The target is a response regulator from Sphaerotilaceae, possibly a single domain of it.

Target sequence: MNTTDAALPVLVVGADRATAELLREWLADSGCAVEEDPSRGSGPGRYALIVVDVPYPRQGKTEPLQRMAHEYPGTPVIALSPTFHPSVEPSGEAARALGVHAVLPKPLHRGTLVAAAHRLLQLPPPPP

Starting nanobody binder, numbered sequentially along the chain: DVQLVESGGGLVQPGGSLRLSCAYSGSTFNIHFMDWYRQAPGKERELVAGINIAGTGYADSTNYADSVKGRFTISRDSAKNTVYLQMNSLKPEDTAVYYCNALRGLFGRALEYWGQGTQVTVSS

In silico complex, binder last:
């Protein structure tokens, strides 16, 4: 068996530069490689997790979420928005209403982002 | 560790069909993708078809190289820990060694696993 080191591909959609760089940095420690544009990436164009920055999801501006569900069925999606309540349950009613697997409020916190990503990626605990 | 065992390759005439199998075993927790790649003599290994098997409440999702869309179908039988590549309407340019590949997530990194390959020859 041939085994090589790799990274889990994560797509980030709609985020500004600062948010995308934070996501890239924070998820790299979890073994993930972030892409922002599937057409310009060097990978096979598929993803283990998708993160979508959606500024006004309750006002029907959810087209990026619908596009991701159509293009990448079966891939877990985290929606980010400054309009989510700071105490929103990531996998609660708001996530279900949007048809995503988690929602996180902006401004982002490393701990909550990494925890949601690890849960959705089903990452095993660190080795002893 | 993950073990991948391919089978089902062989010699077939143009227009014919073959079904490749890739059985996966061992430490198979958190395999996200299973892929078929192929490599013809003198060419680089290329992705043929892939399937997302992490599946958290949705059906498995698939993707295909443009050159095989409509002719090849990737599928999974999770009860048998096996991924299949059904190849129809085979052409001489499909001749290659076909490799099964798995991408598995671990804490802090990911690993890719490769099978030994199975030869597919499409010739009159």
């Amino acid at each position: 068996m041939n085994t090589t080191d790799a990274a889990l591909p994560v797509l980030v959609v709609g985020a500004d530069r600062a948010t995308a760089e934070l996501l890239r940095e924070w998820l790299a420690d979890s073994g993930c490689a972030v892409e922002e544009d599937p057409s310009r990436g060097s990978g096979p164009g598929r993803y283990a997790l998708i993160v979508v920055d959606v500024p006004y999801p309750r006002q029907g501006k959810t087209e990026p979420l619908q596009r991701m569900a159509h293009e990448y069925p079966g891939t877990p999606v985290i929606a980010l928005s400054p309009t989510f309540h700071p105490s929103v349950e990531p996998s609660g009613e708001a996530a279900r209403a949007l048809g995503v697997h988690a929602v996180l409020p902006k401004p982002l916190h490393r701990g909550t982002l990494v925890a949601a990503a690890h849960r959705l990626l089903q990452l095993p605990p660190p080795p002893p | 560790d993950v073990q991948l065992v391919e089978s089902g390759g062989g010699l077939v005439q143009p227009g014919g069909s073959l079904r490749l199998s890739c059985a996966y075993s061992g430490s198979t927790f958190n395999i996200h993708f299973m892929d078929w790649y192929r490599q013809a003599p003198g060419k680089e290994r290329e992705l043929v078809a892939g399937i997302n098997i992490a599946g958290t409440g949705y059906a498995d999702s698939t993707n295909y190289a443009d050159s095989v869309k409509g002719r090849f179908t990737i599928s999974r039988d999770s009860a048998k820990n096996t991924v299949y590549l059904q190849m129809n309407s085979l052409k001489p340019e499909d001749t290659a060694v076909y490799y099964c590949n798995a991408l598995r997530g671990l804490f802090g990194r990911a690993l890719e696993y490769w099978g030994q390959g199975t030869q597919v020859t499409v010739s009159s």

All structures and effects on binding described here are computed predictions, and none has been tested experimentally.

## Mutant 1: F29M, L106M, L111A

In the starting binder, which is the first template, F29 grazes target P124, L106 grazes target S30, L123 and P124, and L111 rests on target T3. On a quick pass, the predictions suggest that F29M, L106M and L111A together hurt binding badly. No reliable bound arrangement emerges, and the damage cannot be assigned to any one change.

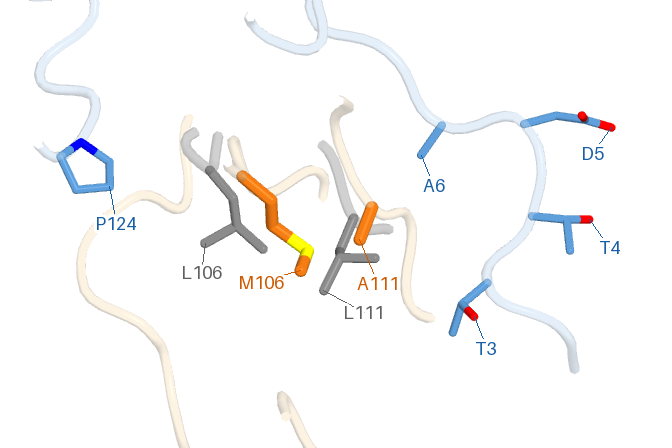
Binder changes L111A and L106M with target T3 to A6 and P124, showing old side chains in gray, new ones in orange and target residues in blue. Here and below, any dashes link polar atoms that lie close in one sampled model; only those that persist from model to model count as bonds in the text.

## Mutant 2: F33L

Binder F33, in CDR1, lies against target P9, R46, Y47 and A48. With F33L, the complex is predicted to form less readily. Leucine keeps only P9 and R46, and new contacts from binder N52 to target Y47 and binder N63 to target P44 do not compensate. The broad aromatic ring probably covers this patch better, so F33 stays.

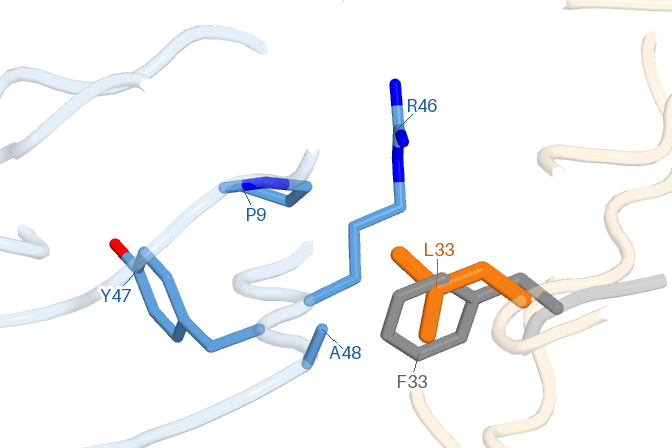
Binder F33L with target P9, R46, Y47 and A48.

## Mutant 3: F29S

F29S removes a CDR1 ring that only brushes target P124. The computed outcome is an essentially unchanged complex, and the template is kept. Serine makes no lasting contact, which suggests that the ring contributes little in this template.

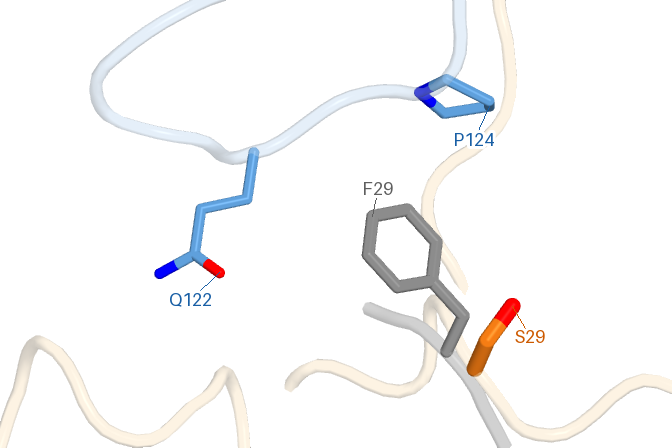
Binder F29S with target Q122 and P124.

## Mutant 4: D35E

D35E lengthens the CDR1 acid that forms a salt bridge with target R46. In the model, this seems to hurt binding severely. The mutant has no dependable placement on the target and is dropped. Since the charge is conserved, geometry is the likely cause: an extra methylene may push the carboxylate out of position.

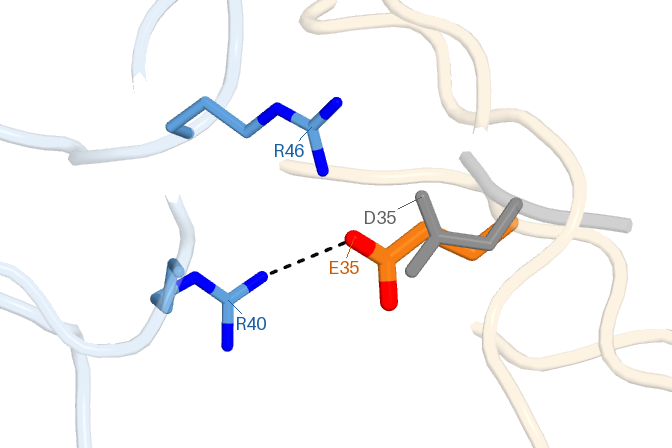
Binder D35E with target R40 and R46.

## Mutant 5: G108Y

Binder G108, in CDR3, skims target D29, S30 and G31. If the binder takes G108Y, the complex is expected to form far less readily. No convincing complex appears, so glycine stays. The ring may lack room, or the loop may need a backbone shape that glycine adopts more easily.

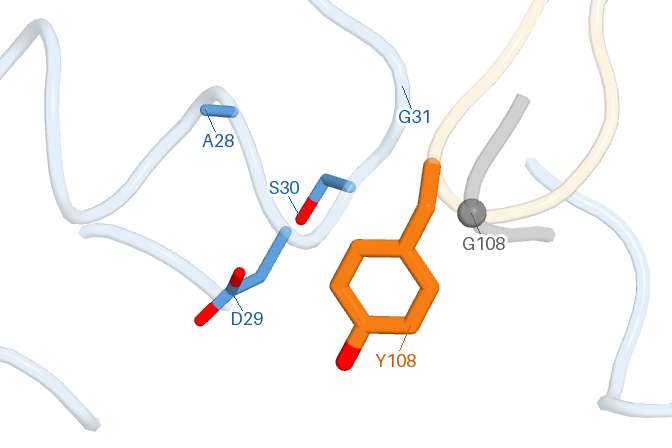
Binder G108Y laid onto the template's pose, with target A28 to G31.

## Mutant 6: N52D, Y58R, F107W

In CDR2, N52 lightly touches target Y47, G74 and T75, and Y58 leans on target H101. In CDR3, F107 sits against target H118 and P126. The predicted outcome of N52D, Y58R and F107W is a greatly destabilized complex. The binder's position becomes uncertain, and the set is discarded. Altered charges or the larger ring could be responsible.

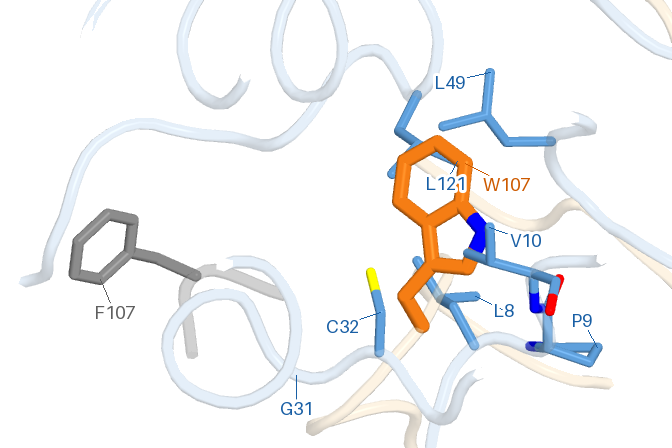
Binder F107W laid onto the template's pose, with target residues including L8, P9, V10 and L121.

## Mutant 7: N52K

N52K puts a long, positive side chain where the CDR2 asparagine just reaches target Y47, G74 and T75. At first look, it seems to help modeled binding. Lysine lies against target A48 and T75, while binder framework residue N63 gains a hydrogen bond to target R46. Either the longer reach or this neighboring adjustment may account for the gain. N52K enters the template.

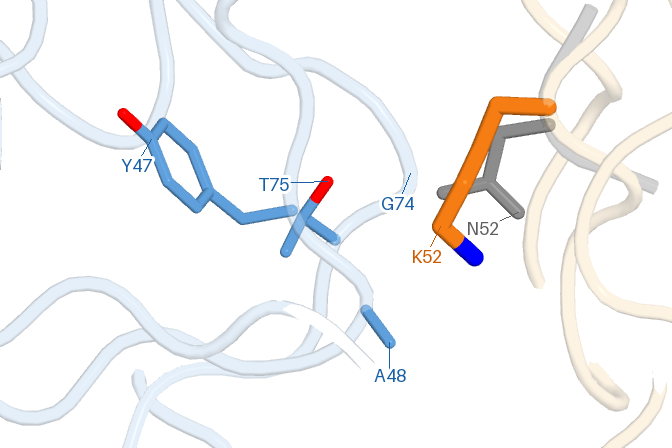
Binder N52K with target Y47, A48, G74 and T75.

## Mutant 8: Y58K, G105D, R109N

Binder Y58 rests on target H101, while in CDR3, G105 brushes target L8 and L123 and R109 forms a salt bridge with target D5. With Y58K, G105D and R109N, the complex is predicted to form much less readily. The mutant finds no reliable pose and is set aside. Placing an acid beside leucines is plausibly costly, but the other changes could matter as much.

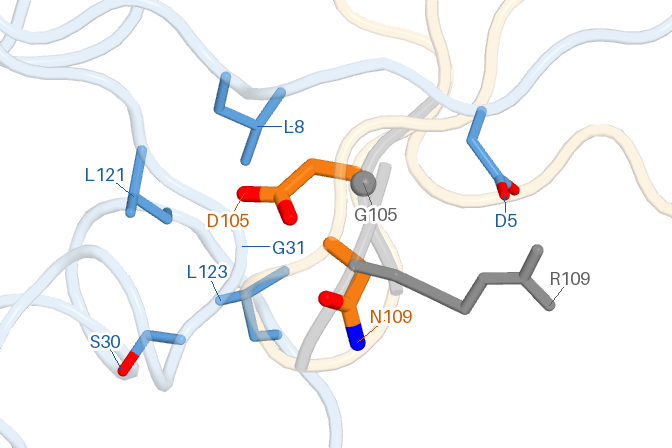
Binder R109N and G105D laid onto the template's pose, with target residues including D5, L8 and L123.

## Mutant 9: E112S

Binder E112, in CDR3, shares a backbone-to-backbone hydrogen bond with target T4. The computed outcome of E112S is a more stable complex. Serine keeps that bond, and binder S61 loses its hydrogen bond to the backbone of target P73, so the contacts do not explain the gain. Removing negative charge near the target segment that carries D5 might help. E112S joins N52K in the template.

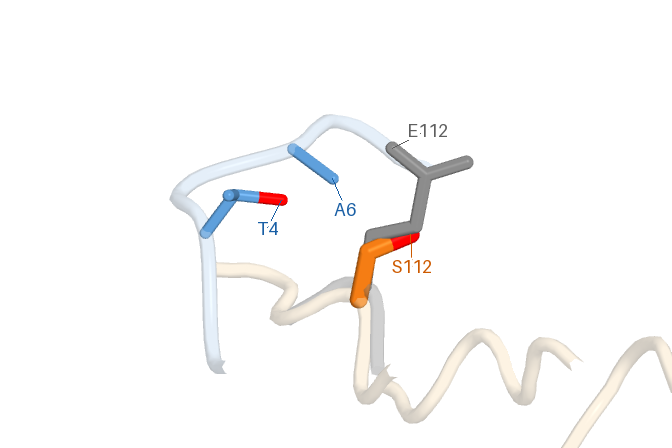
Binder E112S with target T4 and A6.

## Mutant 10: K52E, L103Q, F107I

Binder K52 now touches target T75. In CDR3, L103 meets target L8, and F107 spans target H118 and P125 to P127. A quick reading of the prediction is that K52E, L103Q and F107I hurt binding greatly. No trustworthy arrangement remains, and the template stands. The charge reversal, added polarity and lost ring are all possible causes.

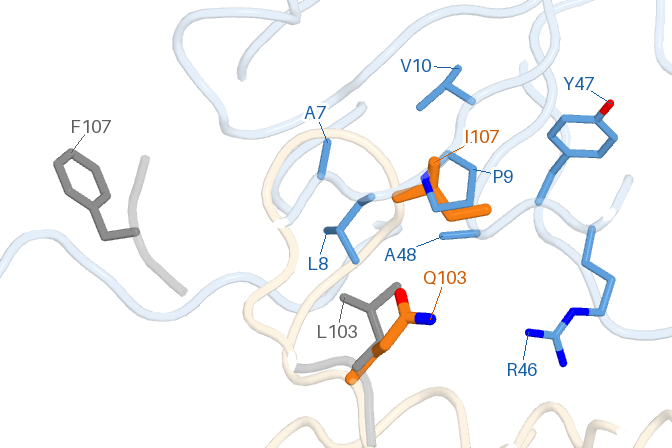
Binder F107I and L103Q laid onto the template's pose, with target A7 to V10 and R46 to A48.

## Mutant 11: G55S

Binder G55, in CDR2, makes glancing contact with target Q122. After G55S, the complex is expected to form about as readily. Serine brushes target G74 and Q122, while binder K52 loses its packing against target T75. There appears to be room for a small side chain, but the template is unchanged.

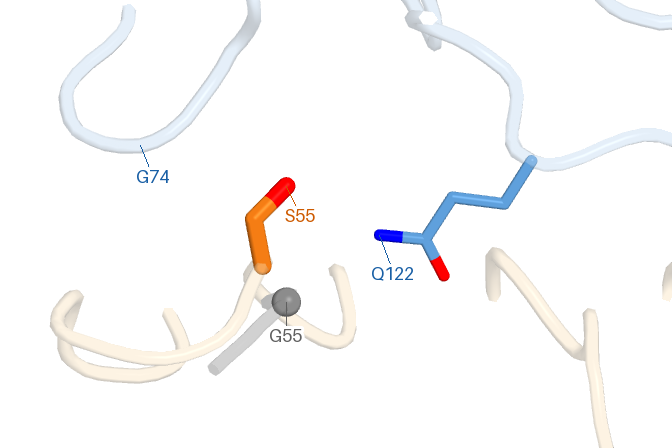
Binder G55S with target G74 and Q122.

## Mutant 12: N30G

Binder N30, in CDR1, lies against target Q122 and hydrogen-bonds to its backbone. The modeled outcome of N30G leaves stability about the same, and the change is not adopted here. Glycine scarcely reaches Q122, but binder F29 now packs there, perhaps compensating. Binder R109 also loses its salt bridge to target D5.

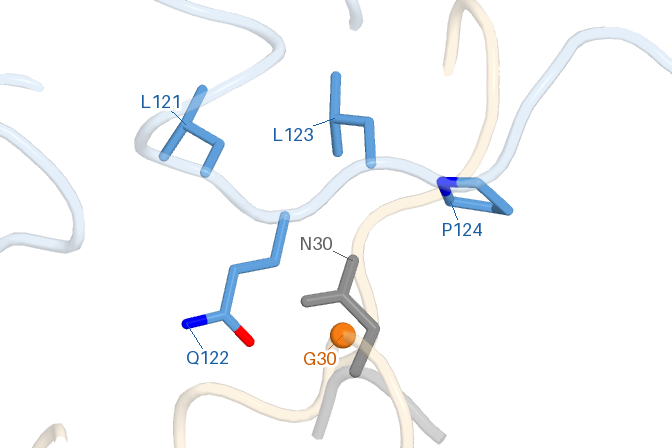
Binder N30G with target L121 to P124.

## Mutant 13: H32F

Binder H32, in CDR1, nestles against target L8, A48 and L121 and hydrogen-bonds to the L121 backbone. H32F seems, by prediction, to hurt binding. Phenylalanine keeps the packing but cannot make the hydrogen bond, and binder N30 stops packing against target Q122. The site probably favors a ring with a polar group, so histidine stays.

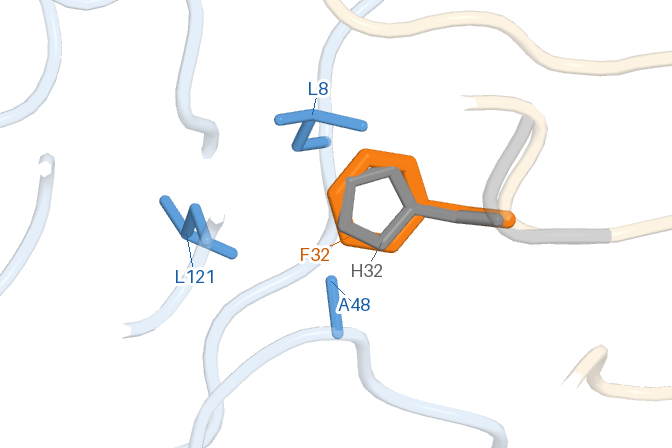
Binder H32F with target L8, A48 and L121.

## Mutant 14: Y58D

In this template, binder Y58 rests on target G74 and hydrogen-bonds to target H101. If the binder takes Y58D, the complex is predicted to form about as readily. Aspartate only grazes those residues, suggesting that the tyrosine's contacts are dispensable. With no gain, Y58 is retained.

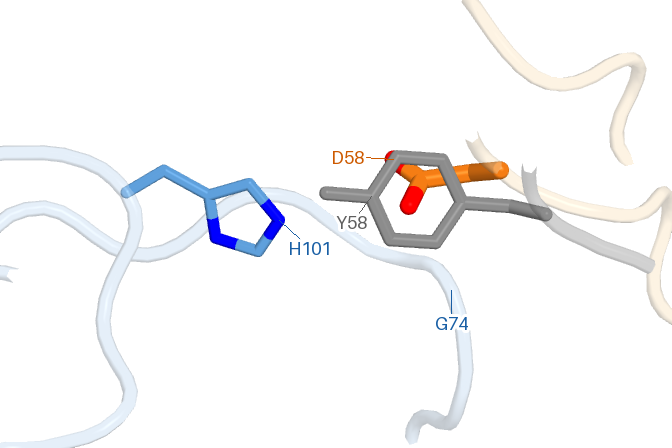
Binder Y58D with target G74 and H101.

## Mutant 15: R109L

R109L replaces the CDR3 arginine that pairs with target D5. The predicted outcome is a less stable complex. Leucine loses the salt bridge and merely skims target S30 and G31, although binder K52 regains target A48. The lost pairing may contribute, but N30G loses it without penalty, so a poorly buried hydrophobic side chain may also be at fault. R109 stays.

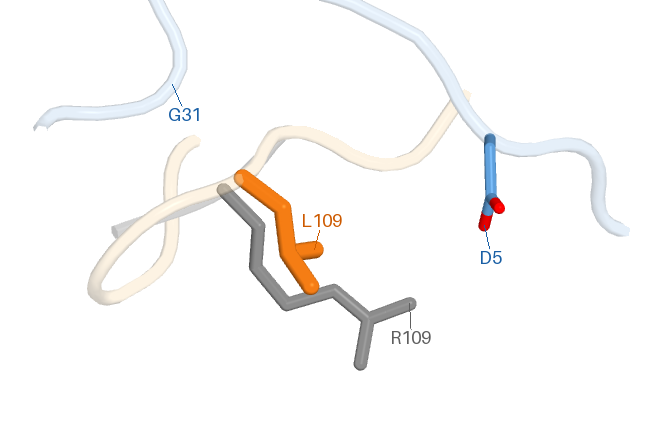
Binder R109L with target D5 and G31.

## Mutant 16: N30G, G55S, R104K

Binder N30 packs and hydrogen-bonds at target Q122, binder G55 grazes the same residue, and R104 in CDR3 has no persistent target contact. Taken together, N30G, G55S and R104K seem to help predicted binding, and all are carried forward.

Binder S55 now hydrogen-bonds to the backbone of target G74 through both its backbone and its hydroxyl. Binder G30 only brushes target Q122, and K104 still has no steady partner. Binder F29, Y58 and L103 gain packing against target Q122, P73 and A6 respectively, while binder K52 and L111 lose theirs against target T3 (L111) and T75 (K52). The bonds to G74 may underlie the gain. However, N30G and G55S are each neutral alone and R104K is never isolated, so no single change earns the credit.

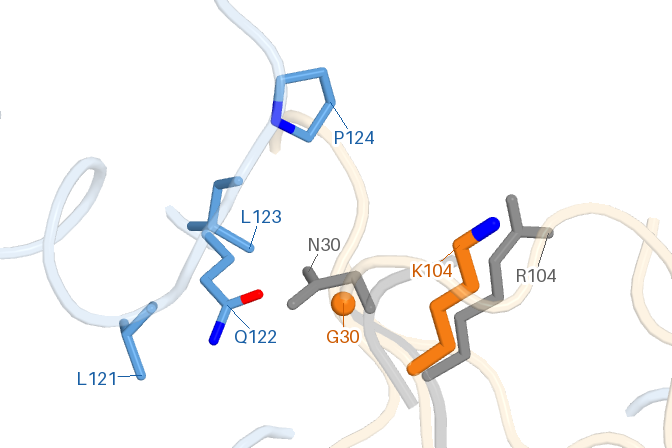
Binder N30G and R104K with target L121 to P124.

## What the predictions favor

The best design carries N30G, N52K, G55S, R104K and E112S. It is predicted to bind far better than the start, with a confidently modeled interface.

Final sequence: DVQLVESGGGLVQPGGSLRLSCAYSGSTFGIHFMDWYRQAPGKERELVAGIKIASTGYADSTNYADSVKGRFTISRDSAKNTVYLQMNSLKPEDTAVYYCNALKGLFGRALSYWGQGTQVTVSS

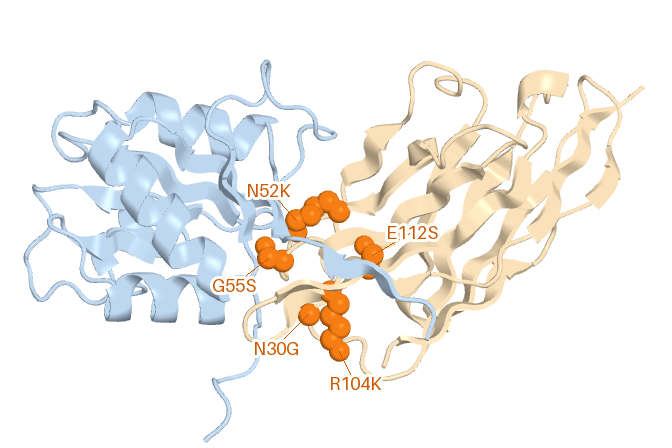
The whole final complex, with the target pale blue, the binder pale orange and side chains that differ from the start as orange spheres.

The predictions favor a conserved CDR1 core: a hydrogen-bonding histidine at binder position 32 for target L121, an aromatic ring at 33 for target P9 and R46 to A48, and a short acid at 35 for target R46. In CDR2 they favor lysine at 52, with serine at 55 helping only as part of the combination tested.

The target's N-terminal stretch is held by backbone hydrogen bonds from binder A110, S112 and W114 to target A6, T4 and N2, and serine is preferred to glutamate at 112. Binder L103 covers target A6 and L8, while binder F107 covers target H118 and P125 to P127. These hydrophobic side chains look worth keeping, though neither is changed alone.

Binder positions 29, 30 and 58 each tolerate a smaller residue. The predictions argue against lengthening D35, trimming F33 to leucine, removing the polar group of H32, adding a bulky ring at G108 or replacing R109 with leucine.